# Nanobody interface review: 2-amino-4-hydroxy-6-hydroxymethyldihydropteridine diphosphokinase

## The starting design and its footprint

The starting nanobody (VHH) sat across helices and neighbouring strands of 2-amino-4-hydroxy-6-hydroxymethyldihydropteridine diphosphokinase, a folate-pathway enzyme from Actinomycetota.

Target sequence: MTARPVRVYLGLGSNLGDRLGHLTEAVARLARTPGLAVTRTSRVYETAPVGPPQPDYLNAVVEVITALDPKSVLELARRIEDEMGRERGERWGPRVIDIDVLLHGSARIDEPGLTVPHPRMHERAFVLVPLLELEADPVLPGGRSLGDVRLEAIGRSDVRLFAPALPIPPGATGSNARPRAGNDRRVGRARDTEGDRS

Starting nanobody: EVQVVESGGGLVQPGGSLRLSCAASGFTSGSTIFALGWYRQAPGNQHERVAIINRLGSTGYPDSVKGRFTISRDNAKNTGYLQMNSLKSEDTAVYYCATLVITSSGRYEGYWGQGTQVTVSS

In silico complex, binder last:
Amino acid sequence: MTARPVRVYLGLGSNLGDRLGHLTEAVARLARTPGLAVTRTSRVYETAPVGPPQPDYLNAVVEVITALDPKSVLELARRIEDEMGRERGERWGPRVIDIDVLLHGSARIDEPGLTVPHPRMHERAFVLVPLLELEADPVLPGGRSLGDVRLEAIGRSDVRLFAPALPIPPGATGSNARPRAGNDRRVGRARDTEGDRS
Amino acid sequence: EVQVVESGGGLVQPGGSLRLSCAASGFTSGSTIFALGWYRQAPGNQHERVAIINRLGSTGYPDSVKGRFTISRDNAKNTGYLQMNSLKSEDTAVYYCATLVITSSGRYEGYWGQGTQVTVSS
């Protein structure tokens, strides 16, 4: 039977080439994926990389509604990463796009190659700031709440606002909708019976 | 200089109510509050976040206060509020407002107020 749709948060990152274009293209590919409904995107943030000199990252968070399980979402994310890398001619160099599964409903998964909630998201302002923009009280790894991370400490990071929210292409799920996430937590069951398999 | 100042604390009987205010001032032109949270600390304990509100109005509360505390904000006044109802003795603590501010240059800055004492006692 089809699982109930849940809210999933994906982290996007790019530090190579047309960074904003790569984030925008990733959202477009997600929006055209059967069984995913892209509902909101955060604004775009810029951070300095840790380690050797390289271009600054652009990061954003994308909210989707889907009945796909975490493994299927990860496989989709990896497919998009690979396809975008091949189309840019960067077969085995740095990826042009990173897509991480941050949260998948209330799921807690710790398998080889897949950990949800993402194990290091609570340590990284470039994830927390765009995520907090969409969800004020996310469930973090190990059952931690965002309350364990003080807001003023996040403000000391090198994260800065770079650009407005990434556009969601027409034809996805009522593009440009900006609903409050209050008591409306999921897509209706009758709507999801056949169309949410990918 | 940016300042965050809490007010509205005091002594109240169990079952009573208090409304805390968090006034933020001294921002450079074009700065806005991105997110605001209320934290509390009793002697010997760690800080516990009791409420958060983001720029879009999404809120969160731990089970210990859910249904009794309500956070709100007035963006025109750069002010946050915490309505605390049905207060219990275990709510006795210093309450702090924390803000995450986005500046006109797009950088984030975090501020922590000095705290206001709330005492729930017969």

All structures and binding changes here came from a computational model, and none was measured. Numbering is sequential along each chain rather than by an antibody scheme.

In the binder's CDR1, Phe34 rested on target Val129, Leu132 and Glu133. From CDR2, Asn54 and Ser58 hydrogen-bonded to the target backbone at Leu132, Glu133 and Ala136. CDR3 reached target Tyr45, Val129, Ile154 and Leu161, and its Arg107 paired with Asp158. The framework also took part, with Arg49 forming a salt bridge to target Asp137.

Each variant carried one or more swaps in the binder and was compared with the current lead, the best design up to that point.

## The Leu151 patch

With Ala35Leu + Gly110Val, predicted binding was much stronger. Gly110 had only grazed the target, whereas valine lay against target Leu151 and Glu152. Leu35 traded alanine's packing on Leu151 for light contact with target Leu132, Leu146 and Leu151. Extra nonpolar bulk probably filled this patch better, though neither swap was tested alone and several surrounding contacts shifted. The variant became the current lead.

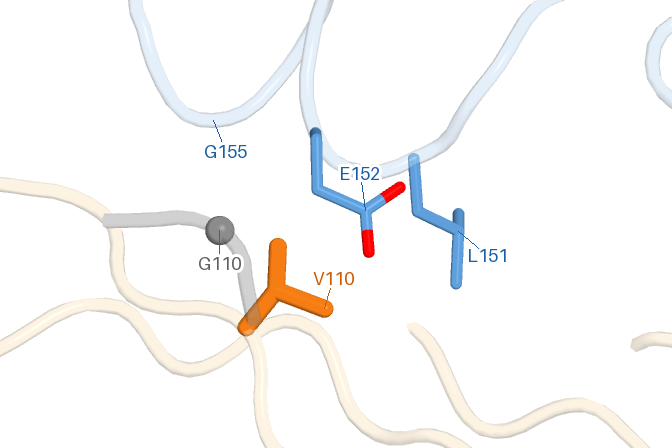
Gly110Val near target Leu151, Glu152 and Gly155, with the old side chain gray, the new one orange and target residues blue. Dashes in these pictures mark polar contacts in a single prediction; some don't hold up in repeat predictions, and the text doesn't count them.

## Around Ala136 and Arg43

Ile52Thr made the nanobody far less likely to bind, by the model, and was dropped. Isoleucine had packed against target Ala136 and Leu146, and the variant could not be placed reliably. A smaller, more polar side chain may cover that hydrophobic spot poorly.

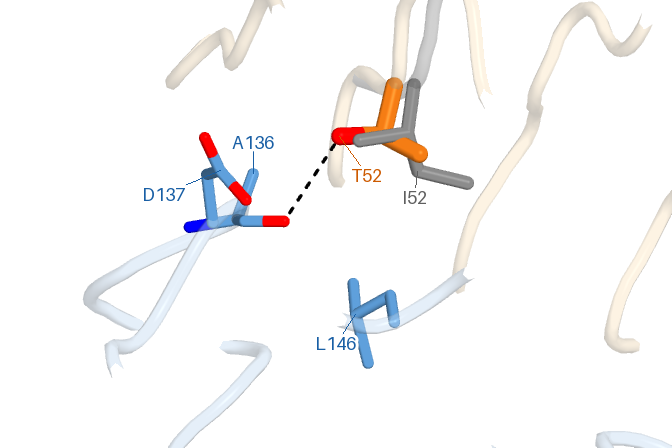
Ile52Thr beside target Ala136, Asp137 and Leu146.

Arg55Val was predicted to diminish binding sharply, so arginine stayed. It had lain against target Arg43, despite their like charges, and formed a salt bridge with target Glu133. Valine made no lasting contact, suggesting that it was too short and nonpolar for this charged edge.

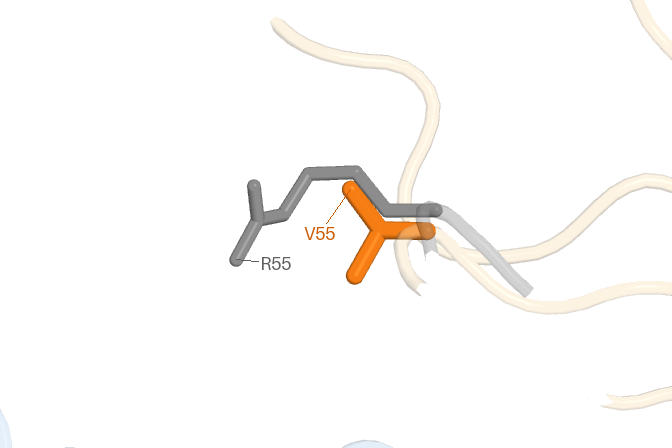
Arg55Val, with the old binder laid onto the new pose and no target residue near enough to draw.

For Thr32Glu, predicted affinity was higher. Threonine had no consistent partner, while glutamate formed a salt bridge with target Arg43. Its added reach and complementary charge likely explain the gain, and the swap joined the current lead.

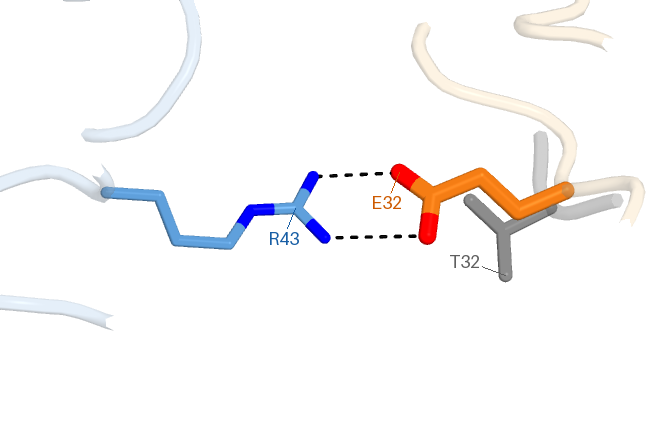
Thr32Glu with target Arg43.

## The Val129–Glu133 helix and its surroundings

Leu35Tyr + Leu56Asn gave much weaker predicted binding and was set aside. Leu35 had brushed target Leu132 and Leu151, and Leu56 had leaned on target Glu133. The model found no dependable arrangement for the variant, so crowding by tyrosine and lost packing at 56 remain only possibilities.

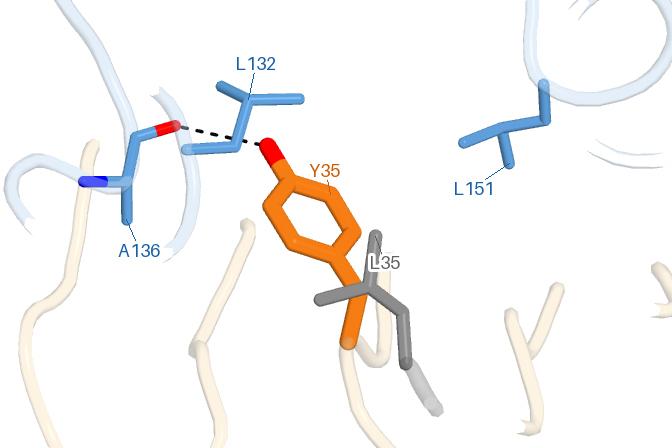
Leu35Tyr among target Leu132, Ala136 and Leu151.

After Phe34Trp + Tyr108Glu, predicted affinity was far lower, and the current lead stood. Both original rings had touched target Val129, with Tyr108 also covering Gly155 and Val159. No trustworthy pose emerged. Tryptophan may have been too large, or glutamate's charge may have been costly against a nonpolar surface.

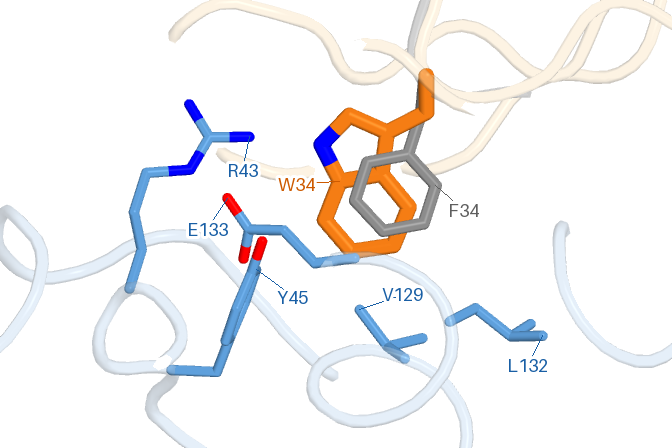
Phe34Trp, laid onto the earlier design's pose, near target Val129, Leu132 and Glu133.

Ile52Thr + Tyr108Arg left the binder much less likely to bind, by the model, and was not kept. Thr52 hydrogen-bonded to the backbone of target Ala136, while Arg108 bonded to target Ser157 and the backbone of Ile154 and Val159. The pose shifted as well. New hydrogen bonds need not repay the cost of burying polar groups, and Ile52Thr had already fared badly alone, so arginine's share is unclear.

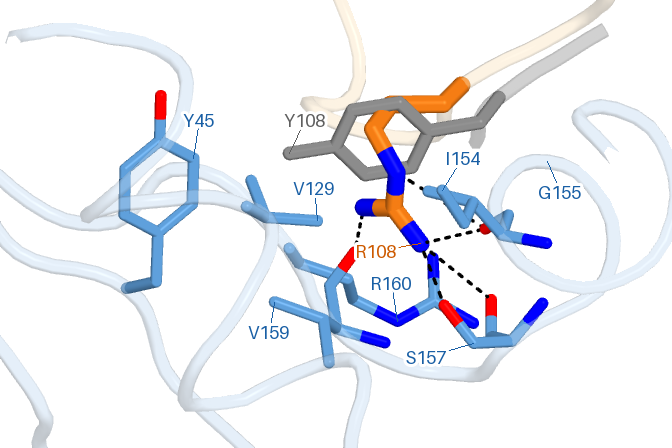
Tyr108Arg with target Val129, Ile154, Ser157 and Val159.

Ala98Thr left predicted binding essentially unchanged. Threonine packed against target Leu151, which alanine had only skimmed, but the closer contact brought no evident benefit. The current lead kept alanine.

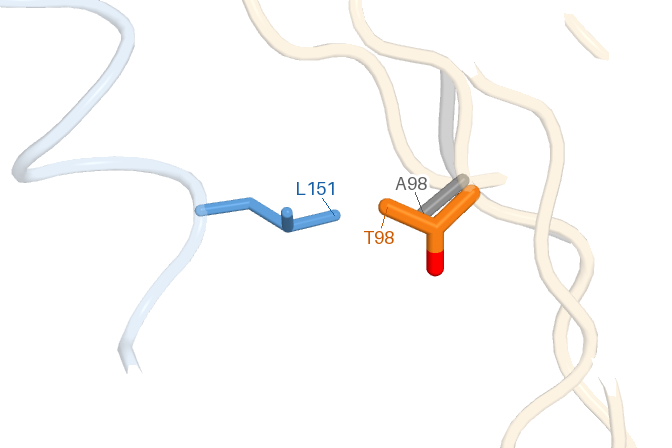
Ala98Thr next to target Leu151.

Phe34Tyr + Asn54Val was predicted to diminish binding greatly and went no further. Tyrosine preserved the ring's packing and added hydrogen bonds to the backbone of target Val129 and Glu133. Valine touched target Leu132 and Ala136 but could not reproduce asparagine's bonds to the Leu132 and Glu133 backbone. That loss is a plausible cause, although the tyrosine hydroxyl may have carried its own cost.

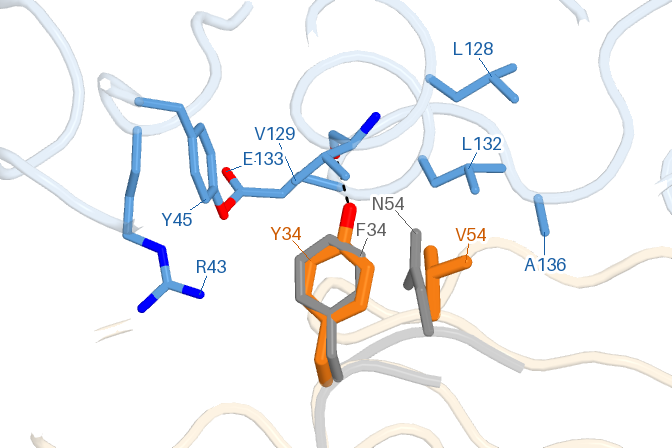
Phe34Tyr + Asn54Val facing target Val129, Leu132, Glu133 and Ala136.

## The polar rim and the CDR3 contacts

With Glu32Ser + Thr59Ala, predicted binding was weaker, and neither swap was retained. Serine gave up the salt bridge to target Arg43, and binder Arg55 stopped packing there too. Position 59 went from glancing contact with target Glu135, Ala136 and Asp137 to Ala136 alone. Given the earlier effect of Thr32Glu, the missing charge pair is the likelier explanation.

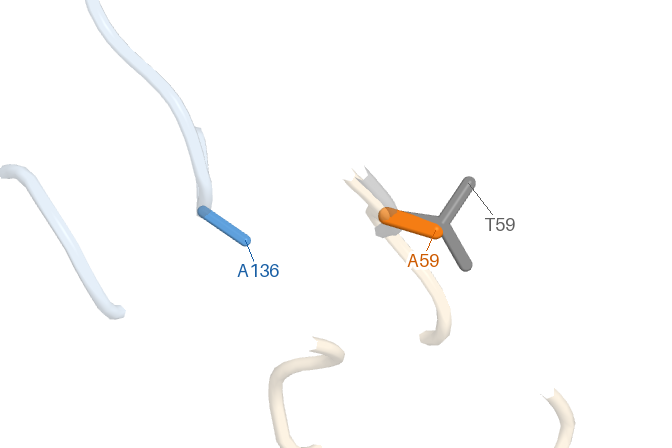
Thr59Ala beside target Ala136.

Thr59His + Tyr108Met was predicted to boost binding, and the variant became the current lead. Histidine, like threonine, hardly touched the target. Methionine kept the contact with target Val129 while giving up Gly155 and Val159, and binder Leu35 settled onto target Leu132. A flexible nonpolar chain may have eased the fit, but other packing was lost, and the contacts do not clearly explain the gain.

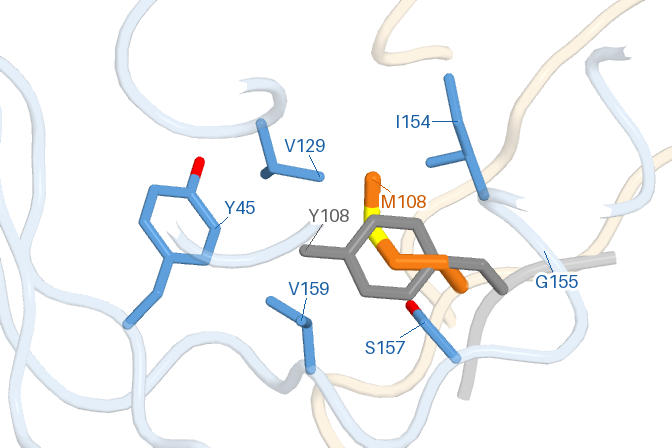
Tyr108Met near target Tyr45, Val129, Gly155 and Val159.

Predicted affinity for Leu35Tyr + Leu100Met was lower, so both leucines stayed. Tyr35 packed against target Leu132 and Leu151 and hydrogen-bonded to the Ala136 backbone. Met100 retained contact with target Ile154 and added Leu151. These extra contacts do not account for the decline, though both variants containing Tyr35 lost ground, hinting at limited room.

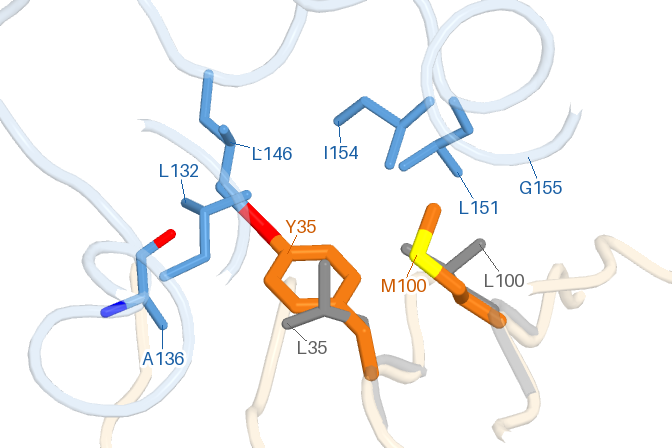
Leu35Tyr + Leu100Met with target Leu132, Ala136, Leu151 and Ile154.

## Glu133 and the neighbouring arginines

Phe34Tyr + Asn54Thr yielded weaker predicted binding and was discarded. Tyrosine bonded to the backbone of target Val129 but no longer packed against Leu132. Threonine, like valine before it, touched target Leu132 and Ala136 without asparagine's backbone bonds. Binder Arg49 also lost its salt bridge to target Asp137. A polar group alone therefore seemed unable to replace asparagine's geometry, although Tyr34 again confounded the comparison.

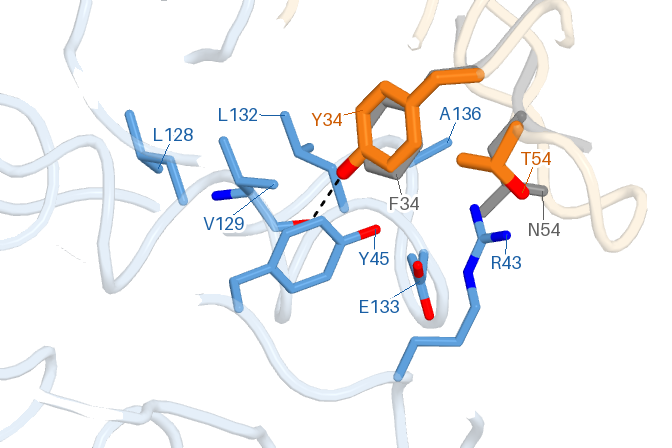
Phe34Tyr + Asn54Thr facing target Val129, Leu132, Glu133 and Ala136.

The Phe34Asn + Arg55Trp variant was less likely to bind, by the model, and the current lead held. Asn34 made only faint contact with target Arg43, Tyr45 and Glu133. Trp55 lay against target Arg43 and Glu133, where arginine had by now merely sat near Arg43. That added packing apparently did not offset removing the phenyl ring from the helix.

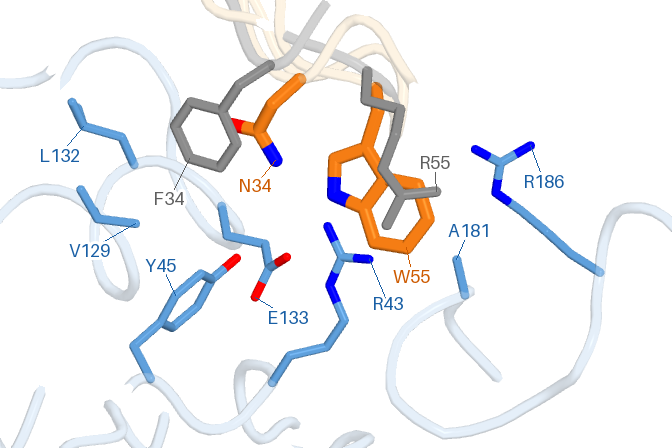
Phe34Asn + Arg55Trp near target Arg43, Tyr45, Val129, Leu132 and Glu133.

Leu56Arg + Met108Ile made little difference to predicted affinity and was not adopted. Where leucine had barely reached the target, Arg56 formed a salt bridge with Glu133 and a hydrogen bond to the Thr41 backbone. It also approached target Arg40, whose repulsion may have cancelled the benefit. Isoleucine rested on target Val129, as methionine had.

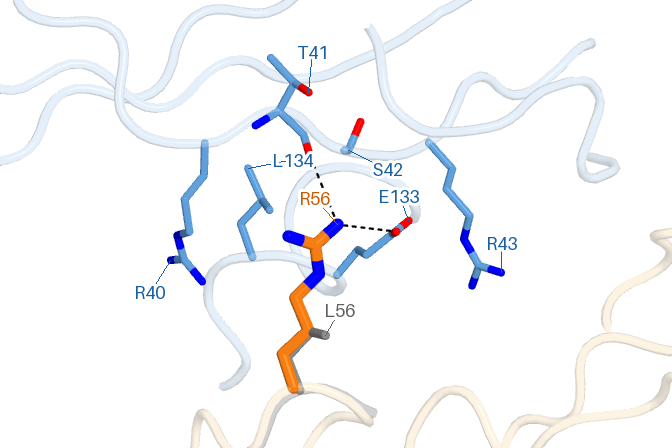
Leu56Arg with target Arg40, Thr41 and Glu133.

With Arg55Lys + His59Thr, predicted binding stayed about level, leaving the current lead in place. Lysine kept a positive charge near target Arg43, and Thr59 grazed target Ala136 and Asp137 much as histidine did. This suggests, without isolating it, that Met108 mattered more than His59 in their shared gain.

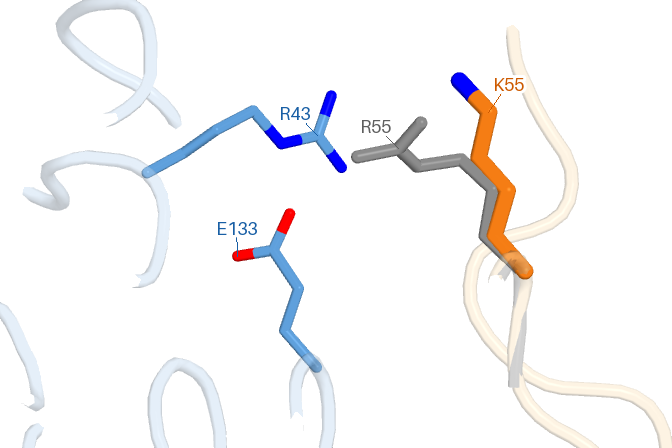
Arg55Lys near target Arg43 and Glu133.

## The whole interface

The best design overall carried Thr32Glu + Ala35Leu + Thr59His + Tyr108Met + Gly110Val. Its predicted binding was much stronger than that of the start, and its interface was modelled with confidence.

Final sequence: EVQVVESGGGLVQPGGSLRLSCAASGFTSGSEIFLLGWYRQAPGNQHERVAIINRLGSHGYPDSVKGRFTISRDNAKNTGYLQMNSLKSEDTAVYYCATLVITSSGRMEVYWGQGTQVTVSS

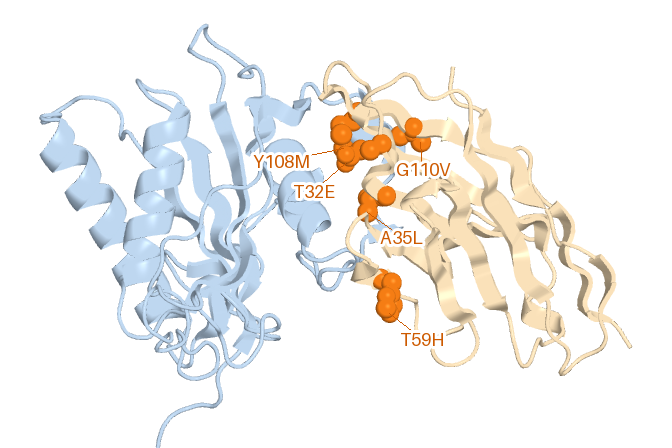
The final complex, with the target pale blue, the binder pale orange and side chains that differ from the start as orange spheres.

The predictions favor a nonpolar core on the binder: Phe34 on the target's Val129–Glu133 helix, Ile52 on Ala136 and Leu146, and methionine or perhaps isoleucine at 108 on Val129. Leu35, Leu100 and Val110 extend that core over target Leu132, Ile154 and Leu151, respectively.

Around it, they favor glutamate at binder position 32 opposite target Arg43, Asn54 bonding to the target backbone, and a long side chain such as arginine or lysine at 55. The salt bridges from binder Arg49 and Arg107 to target Asp137 and Asp158 were present in the best design but never tested directly. Positions 59 and 98 appeared more tolerant.

The clearest swaps to avoid are threonine at 52 and valine at 55. Paired swaps also argue against replacing Phe34 or Asn54, putting tyrosine at 35, or placing a charge at 108. On this surface, added hydrogen bonds alone were a poor guide to predicted affinity.